Target: Retrotransposon Copia-like N-terminal domain-containing protein, from Rosaceae (possibly one domain of it): MGEPKSTDATPNLSDPLTLHHSDTSGLTLVNEQLKGHNYGQWSRFIRLSLSAKNKLGLIDGSIKAPSSTDTKFPTWQRCNDMVLSWILHSIHLDIARSVLFYDTAAGVWSDLKDRFSQGNDSRIYQI
Starting design, an antibody Fv with heavy chain (H:) and light chain (L:), each numbered sequentially along the chain shown: VH: QVQLQQSGAELVKPGASVKLSCKASGYDVTDHKMHWVKQRPGQGLEWIGEIIPKRDSTNYNQIFEGKATLTVDKSSTTAYLQLSSLTSEDSAVYYCARTDNEIFVFDYWGQGTSVTVSS VL: DIVMTQSPSSLTVTAGEKVTMTCKSSQSLYMEFLQKYLLTWYQQIPGQPPKLLIYWASTRDSGVPDRFTGSGSGTDFTLTISSVQAEDLAVYYCQNSLNKPRTFGVGTKLELK

Folding the sequences together gives this model.
């Protein structure tokens, strides 16, 4: 009777739902937390960090939640929760509390964009 | 002041559908999740699901998937619970409840709508 | 799903007595980001909707009398009424506020003699 072959030797790193062992919920993505005035710089740094981790699709809506009965849902949920935790730890606590009720990183991202990207910072950069 | 005003009692036949309403006032309905909770007579509370009106996103308790549908009409500030293919097990009081988003609790409840399913 | 187990199912006491009821969750209710246990207590007076009583295991909602005390951590939580009064006749529910589904205990019914 032969030994079963290992199936976990080569993770598919091009799959945006693949989590790397360095991907932890406590990871700090930014040097300075979002405070409002710094949305432009904060959002650029977050996008670059998530792009480097192949997780940008979890905030821009290109990776949608599967059905709760889909076999990929648990994996999607772990990735979503990881990105959500990274974003929450990258923003000032008072701001974070106001968005904790969102279930998705995309929801939080969209709220922060709506709230802070429409301020004077956006208009100043467009002159 | 926050108020959740629910529609009146329903007497319906098995196999029918019913749509219950919950009119929200005193706050911006898009800033809070709305939940629905079932309570059968003399029994405890059972979470049906939630809706985030700003995103029209829903989450259901698995036991109510296919049974319950949650919607919100933002222009009328009214949340809806639709129950389909009614059976006697659906006879209950149905509450809408708002979440305090920062402490994760149901801080305001509607008065409840009684649904009775009988042949 | 996190199962919420309440005991006892009912209590019959005289006014002025101290009562204690328990709620046990099948998993920890700790939310690391808030550093709080997201265990909620509701009071339901007969014929009324539930009313928020205690949140984060031990914080009283505004207007809740001091005789109500929530405590506990991990999976084991307690609601204590130091001196029961007639208006405390209700069913008390604990709730998982940490994740979905938002599960409730079956309730503890408090009755006065």
């Amino acid at each position: 009777m032969g030994e079963p072959k290992s199936t976990d030797a080569t993770p598919n790193l091009s799959d945006p739902l693949t989590l790397h062992h360095s991907d932890t919920s406590g990871l700090t993505l930014v040097n300075e937390q979002l405070k409002g005035h710094n949305y432009g710089q904060w959002s650029r740094f977050i996008r670059l960090s998530l792009s480097a981790k192949n997780k940008l699709g979890l905030i821009d809506g290109s990776i949608k939640a599967p059905s709760s009965t889909d076999t990929k849902f648990p994996t999607w949920q772990r990735c979503n929760d990881m990105v959500l935790s990274w974003i929450l730890h990258s923003i000032h606590l008072d701001i974070a509390r106001s968005v904790l009720f969102y279930d998705t990183a995309a929801g939080v991202w969209s709220d922060l964009k709506d709230r802070f990207s429409q301020g004077n910072d956006s208009r100043i950069y467009q002159i | 002041q926050v108020q959740l005003q629910q529609s009146g009692a329903e007497l319906v036949k098995p196999g029918a559908s019913v749509k219950l309403s919950c009119k929200a006032s005193g706050y911006d309905v898009t800033d809070h999740k709305m939940h629905w909770v079932k309570q059968r007579p003399g029994q405890g509370l059972e979470w049906i699901g939630e809706i985030i009106p700003k995103r029209d996103s829903t989450n259901y308790n698995q036991i109510f998937e296919g049974k319950a549908t949650l919607t919100v009409d933002k222009s009328s500030t009214t949340a809806y619970l639709q129950l389909s293919s009614l059976t006697s097990e659906d006879s209950a009081v149905y509450y809408c409840a708002r979440t305090d988003n920062e402490i994760f609790v149901f801080d305001y409840w509607g008065q409840g709508t009684s649904v009775t399913v009988s042949s | 799903d996190i199962v919420m187990t309440q005991s006892p199912s009912s209590l019959t006491v005289t006014a002025g007595e101290k009562v204690t009821m328990t709620c046990k969750s099948s998993q920890s209710l700790y939310m690391e980001f808030l550093q709080k246990y997201l265990l909620t207590w509701y009071q339901q007076i007969p014929g009324q909707p539930p009313k928020l009583l205690i949140y984060w295991a031990s914080t009283r909602d505004s207007g809740v009398p001091d005789r109500f005390t929530g405590s506990g951590s991990g999976t084991d939580f307690t609601l204590t009424i130091s001196s029961v009064q007639a208006e405390d006749l209700a069913v008390y529910y604990c709730q998982n506020s940490l994740n979905k589904p938002r599960t409730f205990g079956v309730g503890t019914k408090l009755e006065l003699k």
Every structure and outcome here is computed, not measured: the verdicts on binding come from how a structure prediction model rates each variant's interface.

### L:F33S

Position 33 of the light chain lies in CDR1. Does L:F33S, made on the starting design, weaken or strengthen predicted binding to the target?

It weakens it, by a large margin, so the starting design remains the template. In the template, L:F33 is buried among the target's L88, H89, L93, A96 and L100, a mostly greasy patch on its helices and the loop that follows. For the serine variant the model finds no reliable placement, so its new contacts can't be read. A likely reason is that serine is too small and too polar to fill the space the aromatic ring occupies.

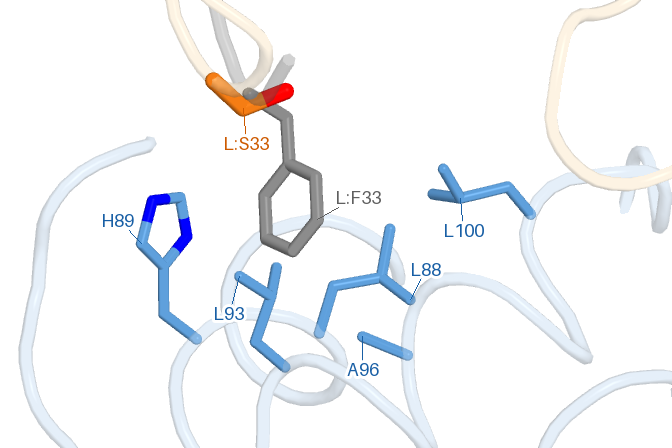
L:F33S, with the old side chain in gray, the new one in orange and the target's L88, H89, L93, A96 and L100 in blue; the variant is laid onto the earlier design's pose. In every panel, a dashed line is a polar contact in that particular model; only those that persist from model to model count as bonds in the text.

### L:F33D, L:L34F and L:K100Y

Two neighbors in light-chain CDR1 and one residue in CDR3 change together. Rate the set for predicted binding: helps, hurts, or neutral?

It hurts, and badly; the template stays as it is. Before the changes, L:F33 fills the greasy patch, L:L34 rests against target L100, and L:K100 forms a salt bridge with target D103. The variant's pose is too uncertain to show what replaces these contacts. Putting a charged aspartate into the greasy patch is a plausible cause, and trading lysine for uncharged tyrosine gives up the pairing with D103. Because the three arrive together, the loss can't be assigned to any one of them.

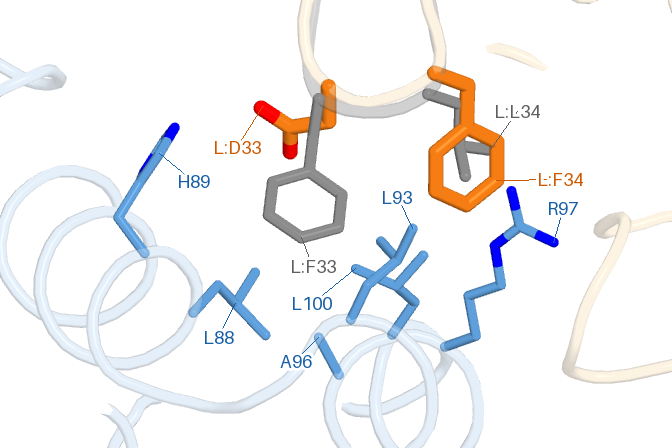
L:F33D and L:L34F laid onto the earlier design's pose, with the target's L88, H89, L93, A96, R97 and L100.

### H:E102Q

Position 102 of the heavy chain sits in CDR3. Compared with the template, does the H:E102Q variant improve predicted binding?

No, predicted binding declines, though not drastically, and the change is not kept. Glutamate and glutamine are nearly the same size, and both lie against target R97. What differs is charge: glutamate is negative and arginine positive, while glutamine is neutral. The inference is that a negative charge beside R97 is worth having, even though the model shows contact there rather than a formal salt bridge.

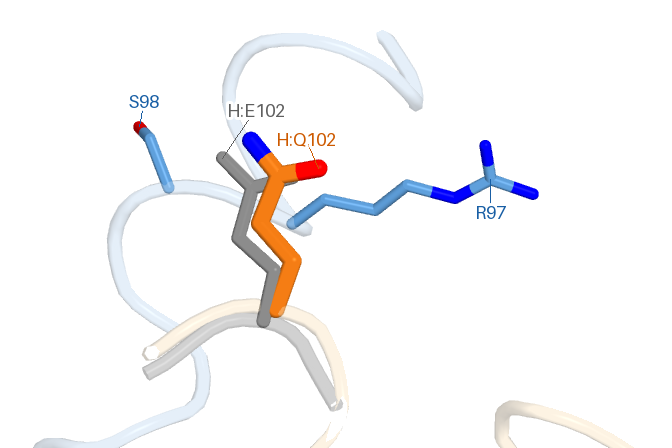
H:E102Q beside the target's R97 and S98.

### L:K100H

Now the CDR3 lysine of the light chain changes alone. What happens to predicted binding if we go with L:K100H?

It gets worse, by a plain but not extreme step, and the template keeps its lysine. L:K100 has a salt bridge with target D103. The histidine still reaches D103, with a hydrogen bond and direct contact, but histidine is mostly uncharged at neutral pH, so the attraction is probably weaker. The surroundings shift too: H:N59 loses its hydrogen bond to D103, while H:R55 gains contact with target S110 and a hydrogen bond to its backbone. On balance, the gains don't make up for the losses.

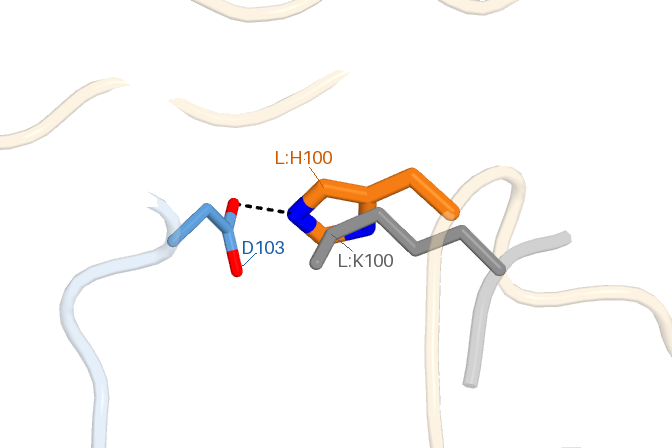
L:K100H beside the target's D103.

### H:E102L

Back to heavy-chain CDR3, this time with a greasy replacement. Does H:E102L weaken or strengthen predicted binding?

It weakens it, and the drop is large; the template is unchanged. The glutamate's partner is target R97, and the leucine variant has no trustworthy pose to compare. Leucine removes the negative charge, as glutamine does, and also the polarity that glutamine retains. A side chain with neither seems a poor neighbor for a positively charged arginine, which fits leucine faring worse than glutamine.

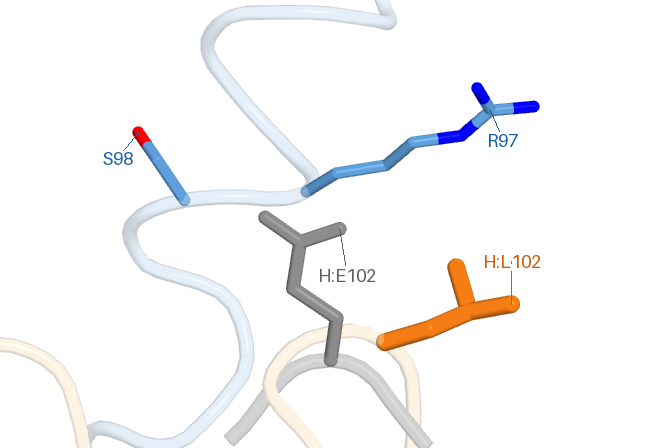
H:E102L beside the target's R97 and S98.

### H:F104Y

Two positions further along the same loop, a phenylalanine gains a single hydroxyl group. Rate H:F104Y for predicted binding: helps, hurts, or neutral?

It hurts, far more than so small a change might suggest, and the template keeps phenylalanine. There, H:F104 lies against target L100 and F101. The model is unsure where the tyrosine variant sits, so the contacts give no direct explanation. One possibility is that the ring's surroundings have no room for the extra hydroxyl, but that remains a guess.

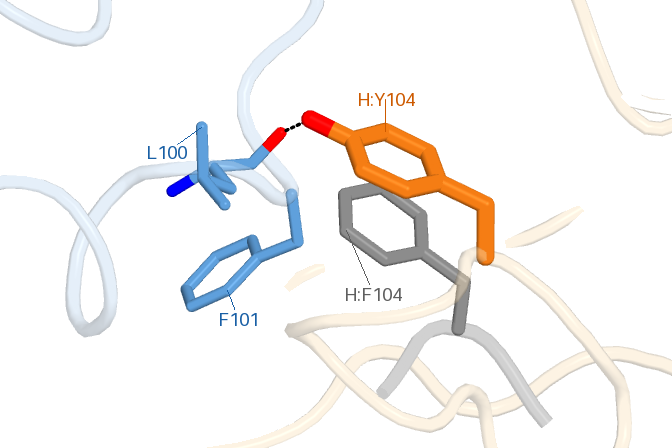
H:F104Y beside the target's L100 and F101.

### L:L34R

Position 34 sits in light-chain CDR1, next to L:F33. Compared with the template, does the L:L34R variant improve predicted binding?

No, predicted binding falls sharply, and the leucine stays. L:L34 rests against target L100, one greasy side chain on another. With arginine, the modelled placement is no longer dependable. Arginine is longer and carries a positive charge, which a leucine neighbor can't satisfy, so a poor match in both size and polarity is the likely reason.

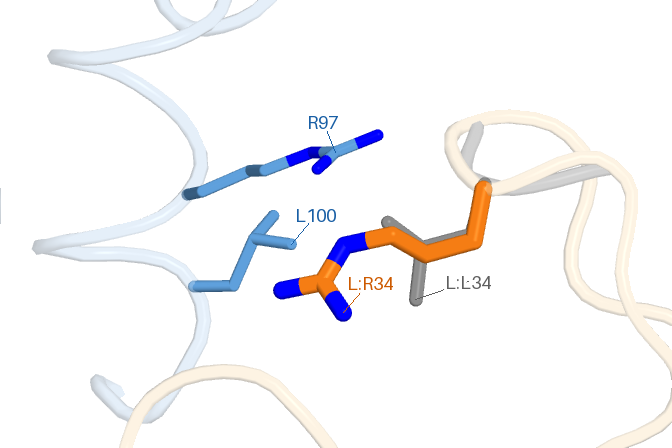
L:L34R laid onto the earlier design's pose, with the target's R97 and L100.

### H:I103L, H:F104K and L:N99R

This variant combines two changes in heavy-chain CDR3 with one in light-chain CDR3. What happens to predicted binding if we go with all three?

It improves, by a large margin, and this variant becomes the new template. H:F104 gives up its contact with target L100 and F101; in its place, H:K104 forms a salt bridge with D103 and a hydrogen bond to the backbone of L100. L:N99 has no steady contact, whereas L:R99 touches target Q77, hydrogen-bonds to it and forms a salt bridge with D81. H:103 touches nothing steadily, before or after.

Not everything is gained. H:N59 loses its hydrogen bond to D103, L:K100 loses its salt bridge there, and H:K54 now lies near target R115, which has the same charge. H:R55 adds contact with S110, and L:E32 with S25. The likely reason for the gain is that two new positive charges meet acidic partners, but no variant separates the three changes.

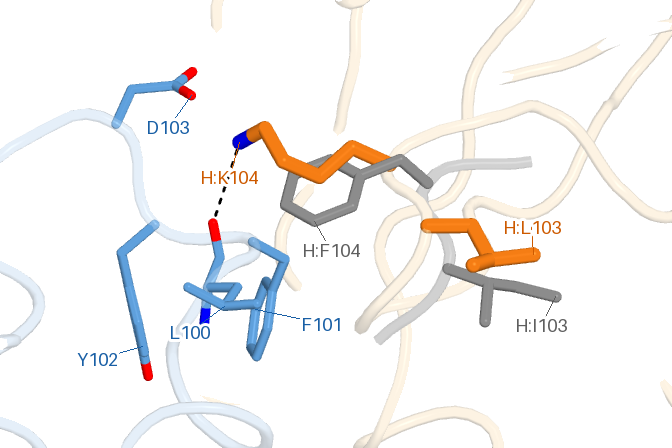
H:F104K and H:I103L beside the target's L100, F101, Y102 and D103.

### L:K100V

Light-chain position 100 comes up again, now in the new template. Does L:K100V weaken or strengthen predicted binding?

It strengthens it, clearly, and the valine is carried forward. In this template L:K100 only grazes target D103, and L:V100 does the same, so the contacts don't explain the gain. They do show why the lysine may be easier to give up here than in the starting design: its salt bridge with D103 is already gone, and H:K104 now pairs with that aspartate. Losing a positive charge from a spot where others gather may also help, though that is only an inference.

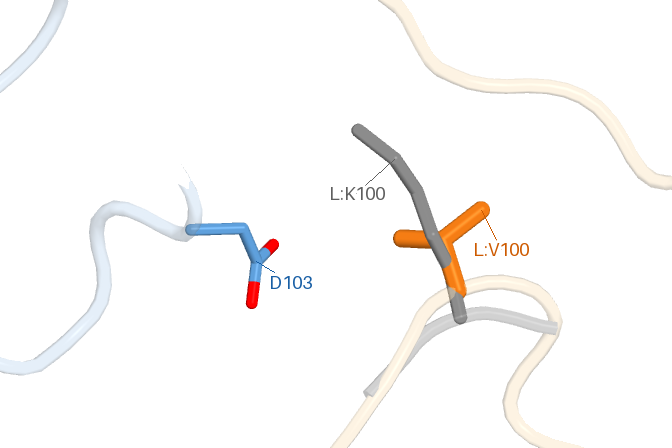
L:K100V beside the target's D103.

### L:M31F

Position 31 is in light-chain CDR1. Rate L:M31F for predicted binding: helps, hurts, or neutral?

Neutral: it comes out about level, so the template keeps methionine. L:M31 makes only slight contact with target L100, while the phenylalanine lies more fully against it. Both side chains are greasy and suit a leucine neighbor. The added contact earns no predicted gain, a reminder that more touching is not always better binding.

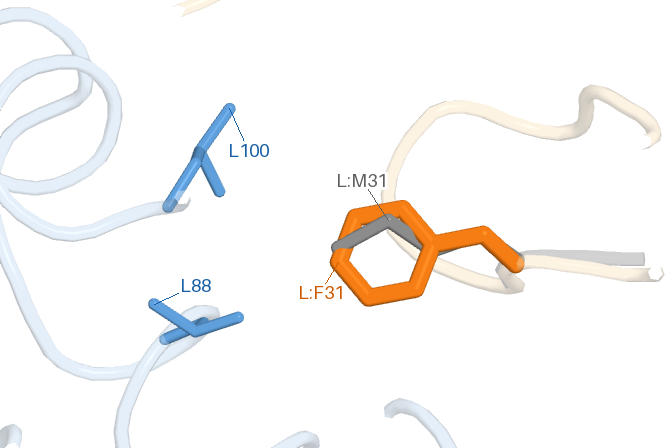
L:M31F beside the target's L88 and L100.

### L:F33D

The aspartate seen earlier in a group of three now appears alone, in the current template. Compared with that template, does L:F33D improve predicted binding?

No, predicted binding drops steeply, and the phenylalanine stays. L:F33 still fills the patch formed by target L88, H89, L93, A96 and L100, and the aspartate variant has no reliable pose. This isolates the change: aspartate at this position is enough to cause a large predicted loss. A small, negatively charged side chain most likely can't replace a ring among greasy neighbors.

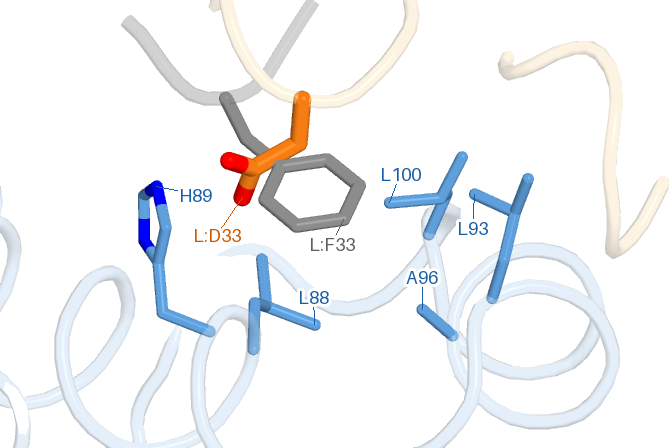
L:F33D beside the target's L88, H89, L93, A96 and L100.

### L:E32T

Next to that phenylalanine, at position 32, is a glutamate. What happens to predicted binding if we go with L:E32T?

It gets worse, by a plain margin, and the glutamate is kept. L:E32 touches target S25 and H89 and hydrogen-bonds to S85 and H89. The threonine manages only a light touch on S25. Threonine is polar too, but shorter, so the probable reason is that it can't reach the partners glutamate holds.

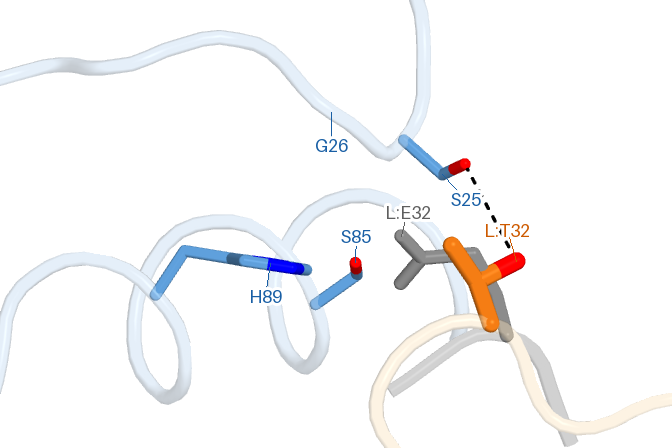
L:E32T beside the target's S25, G26, S85 and H89.

### H:R55K, H:E102K and L:F33W

One change in heavy-chain CDR2, one in heavy-chain CDR3 and one in light-chain CDR1 are made together. Does the set weaken or strengthen predicted binding?

It weakens it greatly, and none of the three is kept. Yet many contacts survive. H:K55 keeps the salt bridge with target D114 and gains a hydrogen bond to S110 and contact with D111, but loses Y102. L:W33 touches all the residues that L:F33 does and adds a hydrogen bond to the backbone of L88. H:K102 still lies against R97, now with positive charge facing positive charge. That repulsion is a reasonable suspect, but the contacts don't account for so large a fall, and the changes aren't tested separately.

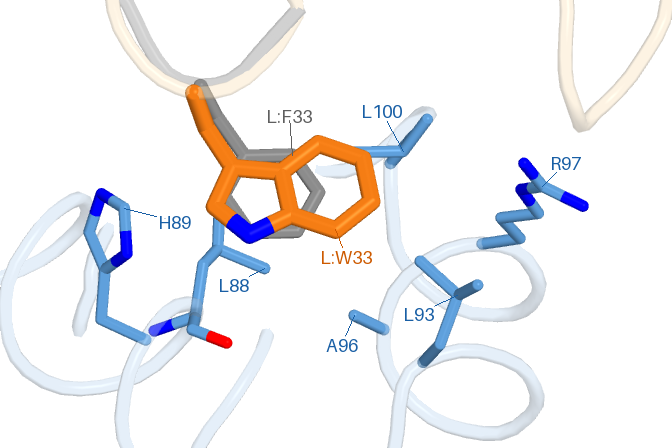
L:F33W beside the target's L88, H89, L93, A96, R97 and L100.

### H:E102R, L:F33G and L:R102F

Another set of three, this time including position 102 on both chains. Rate it for predicted binding: helps, hurts, or neutral?

It hurts, severely, and the template stands. In it, H:E102 lies against target R97, L:F33 fills the greasy patch, and L:R102 forms a salt bridge with D103. The variant's pose is too doubtful to read new contacts. Each change gives something up: arginine sets like charges together, glycine has no side chain to fill the patch, and phenylalanine can't pair with an aspartate. How much each contributes is unknown.

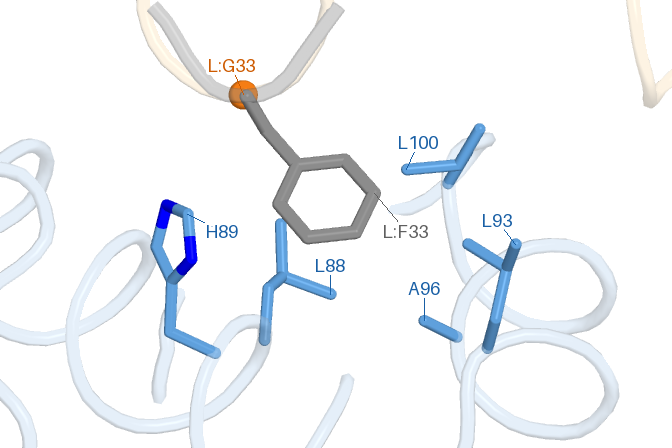
L:F33G laid onto the earlier design's pose, with the target's L88, H89, L93, A96 and L100.

### H:S57N

Position 57 is in heavy-chain CDR2. Compared with the template, does the H:S57N variant improve predicted binding?

No, predicted binding is on a par, and the template keeps serine. Neither side chain makes steady contact with the target. Swapping one small polar residue for a slightly larger one, away from any partner, would be expected to matter little.

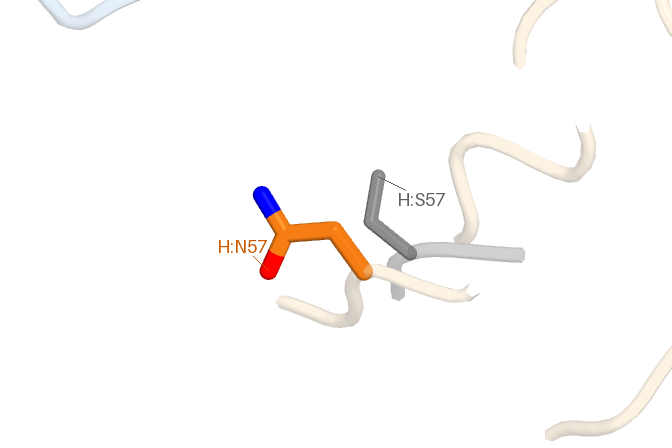
H:S57N, with no target residue close enough to be drawn.

### H:E50I, H:I52Y and L:F33L

Two heavy-chain CDR2 residues change along with the light-chain phenylalanine. What happens to predicted binding if we go with this set?

It gets much worse, and the template is unchanged. H:E50 sits near target D103, a like charge, so losing it might look harmless; H:I52 lies against Y102, and L:F33 fills its usual patch. No dependable pose shows what the new residues do. Leucine is greasy but smaller than phenylalanine and has no ring, so a less well filled patch may contribute, though the three effects can't be separated.

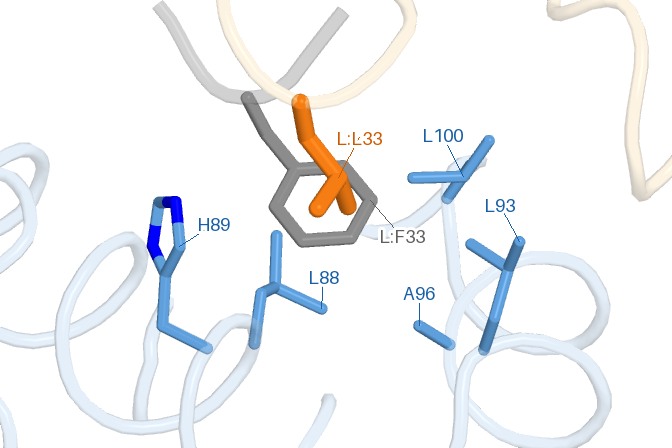
L:F33L beside the target's L88, H89, L93, A96 and L100.

### The best design, and what the target wants

Which design comes out best? It is the starting design with H:I103L, H:F104K, L:N99R and L:K100V, and its predicted binding is far better than at the start.

Final design, heavy and light chains: VH: QVQLQQSGAELVKPGASVKLSCKASGYDVTDHKMHWVKQRPGQGLEWIGEIIPKRDSTNYNQIFEGKATLTVDKSSTTAYLQLSSLTSEDSAVYYCARTDNELKVFDYWGQGTSVTVSS VL: DIVMTQSPSSLTVTAGEKVTMTCKSSQSLYMEFLQKYLLTWYQQIPGQPPKLLIYWASTRDSGVPDRFTGSGSGTDFTLTISSVQAEDLAVYYCQNSLRVPRTFGVGTKLELK

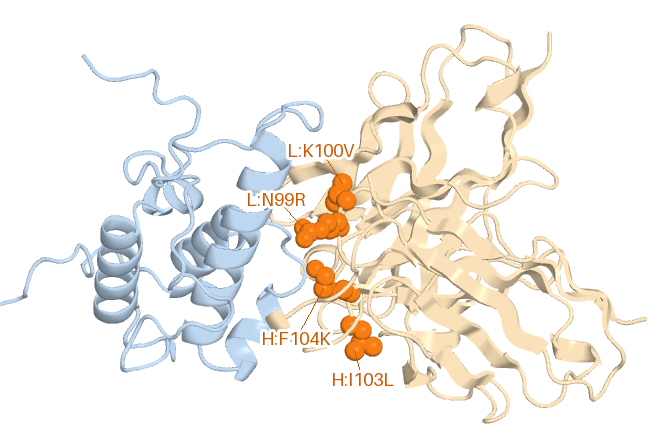
The whole final complex, with the target in pale blue, the binder in pale orange and the side chains that differ from the start as orange spheres.

What do the predictions favor in a binder for this target? First, a large aromatic side chain for the greasy patch of L88, H89, L93, A96 and L100. L:F33 fills it, and serine or aspartate alone costs a great deal. Glycine, leucine and tryptophan also appear only in variants that fare far worse, but always with other changes, so their own effects stay open. Beside it, L:L34 suits L100, and arginine there is to be avoided; L:31 accepts methionine or phenylalanine.

Second, positive charges for the target's acidic residues. H:K33, H:K104 and L:R102 pair with D103, H:K54 with D111, H:R55 with D114 and L:R99 with D81. The gain that brings in H:K104 and L:R99 is shared with H:I103L, so their individual worth is unproven. Nor is more charge always better: at L:100, histidine is worse than lysine in the starting design, yet valine beats lysine once H:K104 is in place.

Third, a negative charge near R97. H:E102 does better than glutamine or leucine, and the lysine and arginine variants, though mixed with other changes, give no reason to try a positive charge there. L:E32 is also worth keeping, since it reaches S85 and H89 where threonine falls short. Positions without contact, such as H:57, offer little to gain.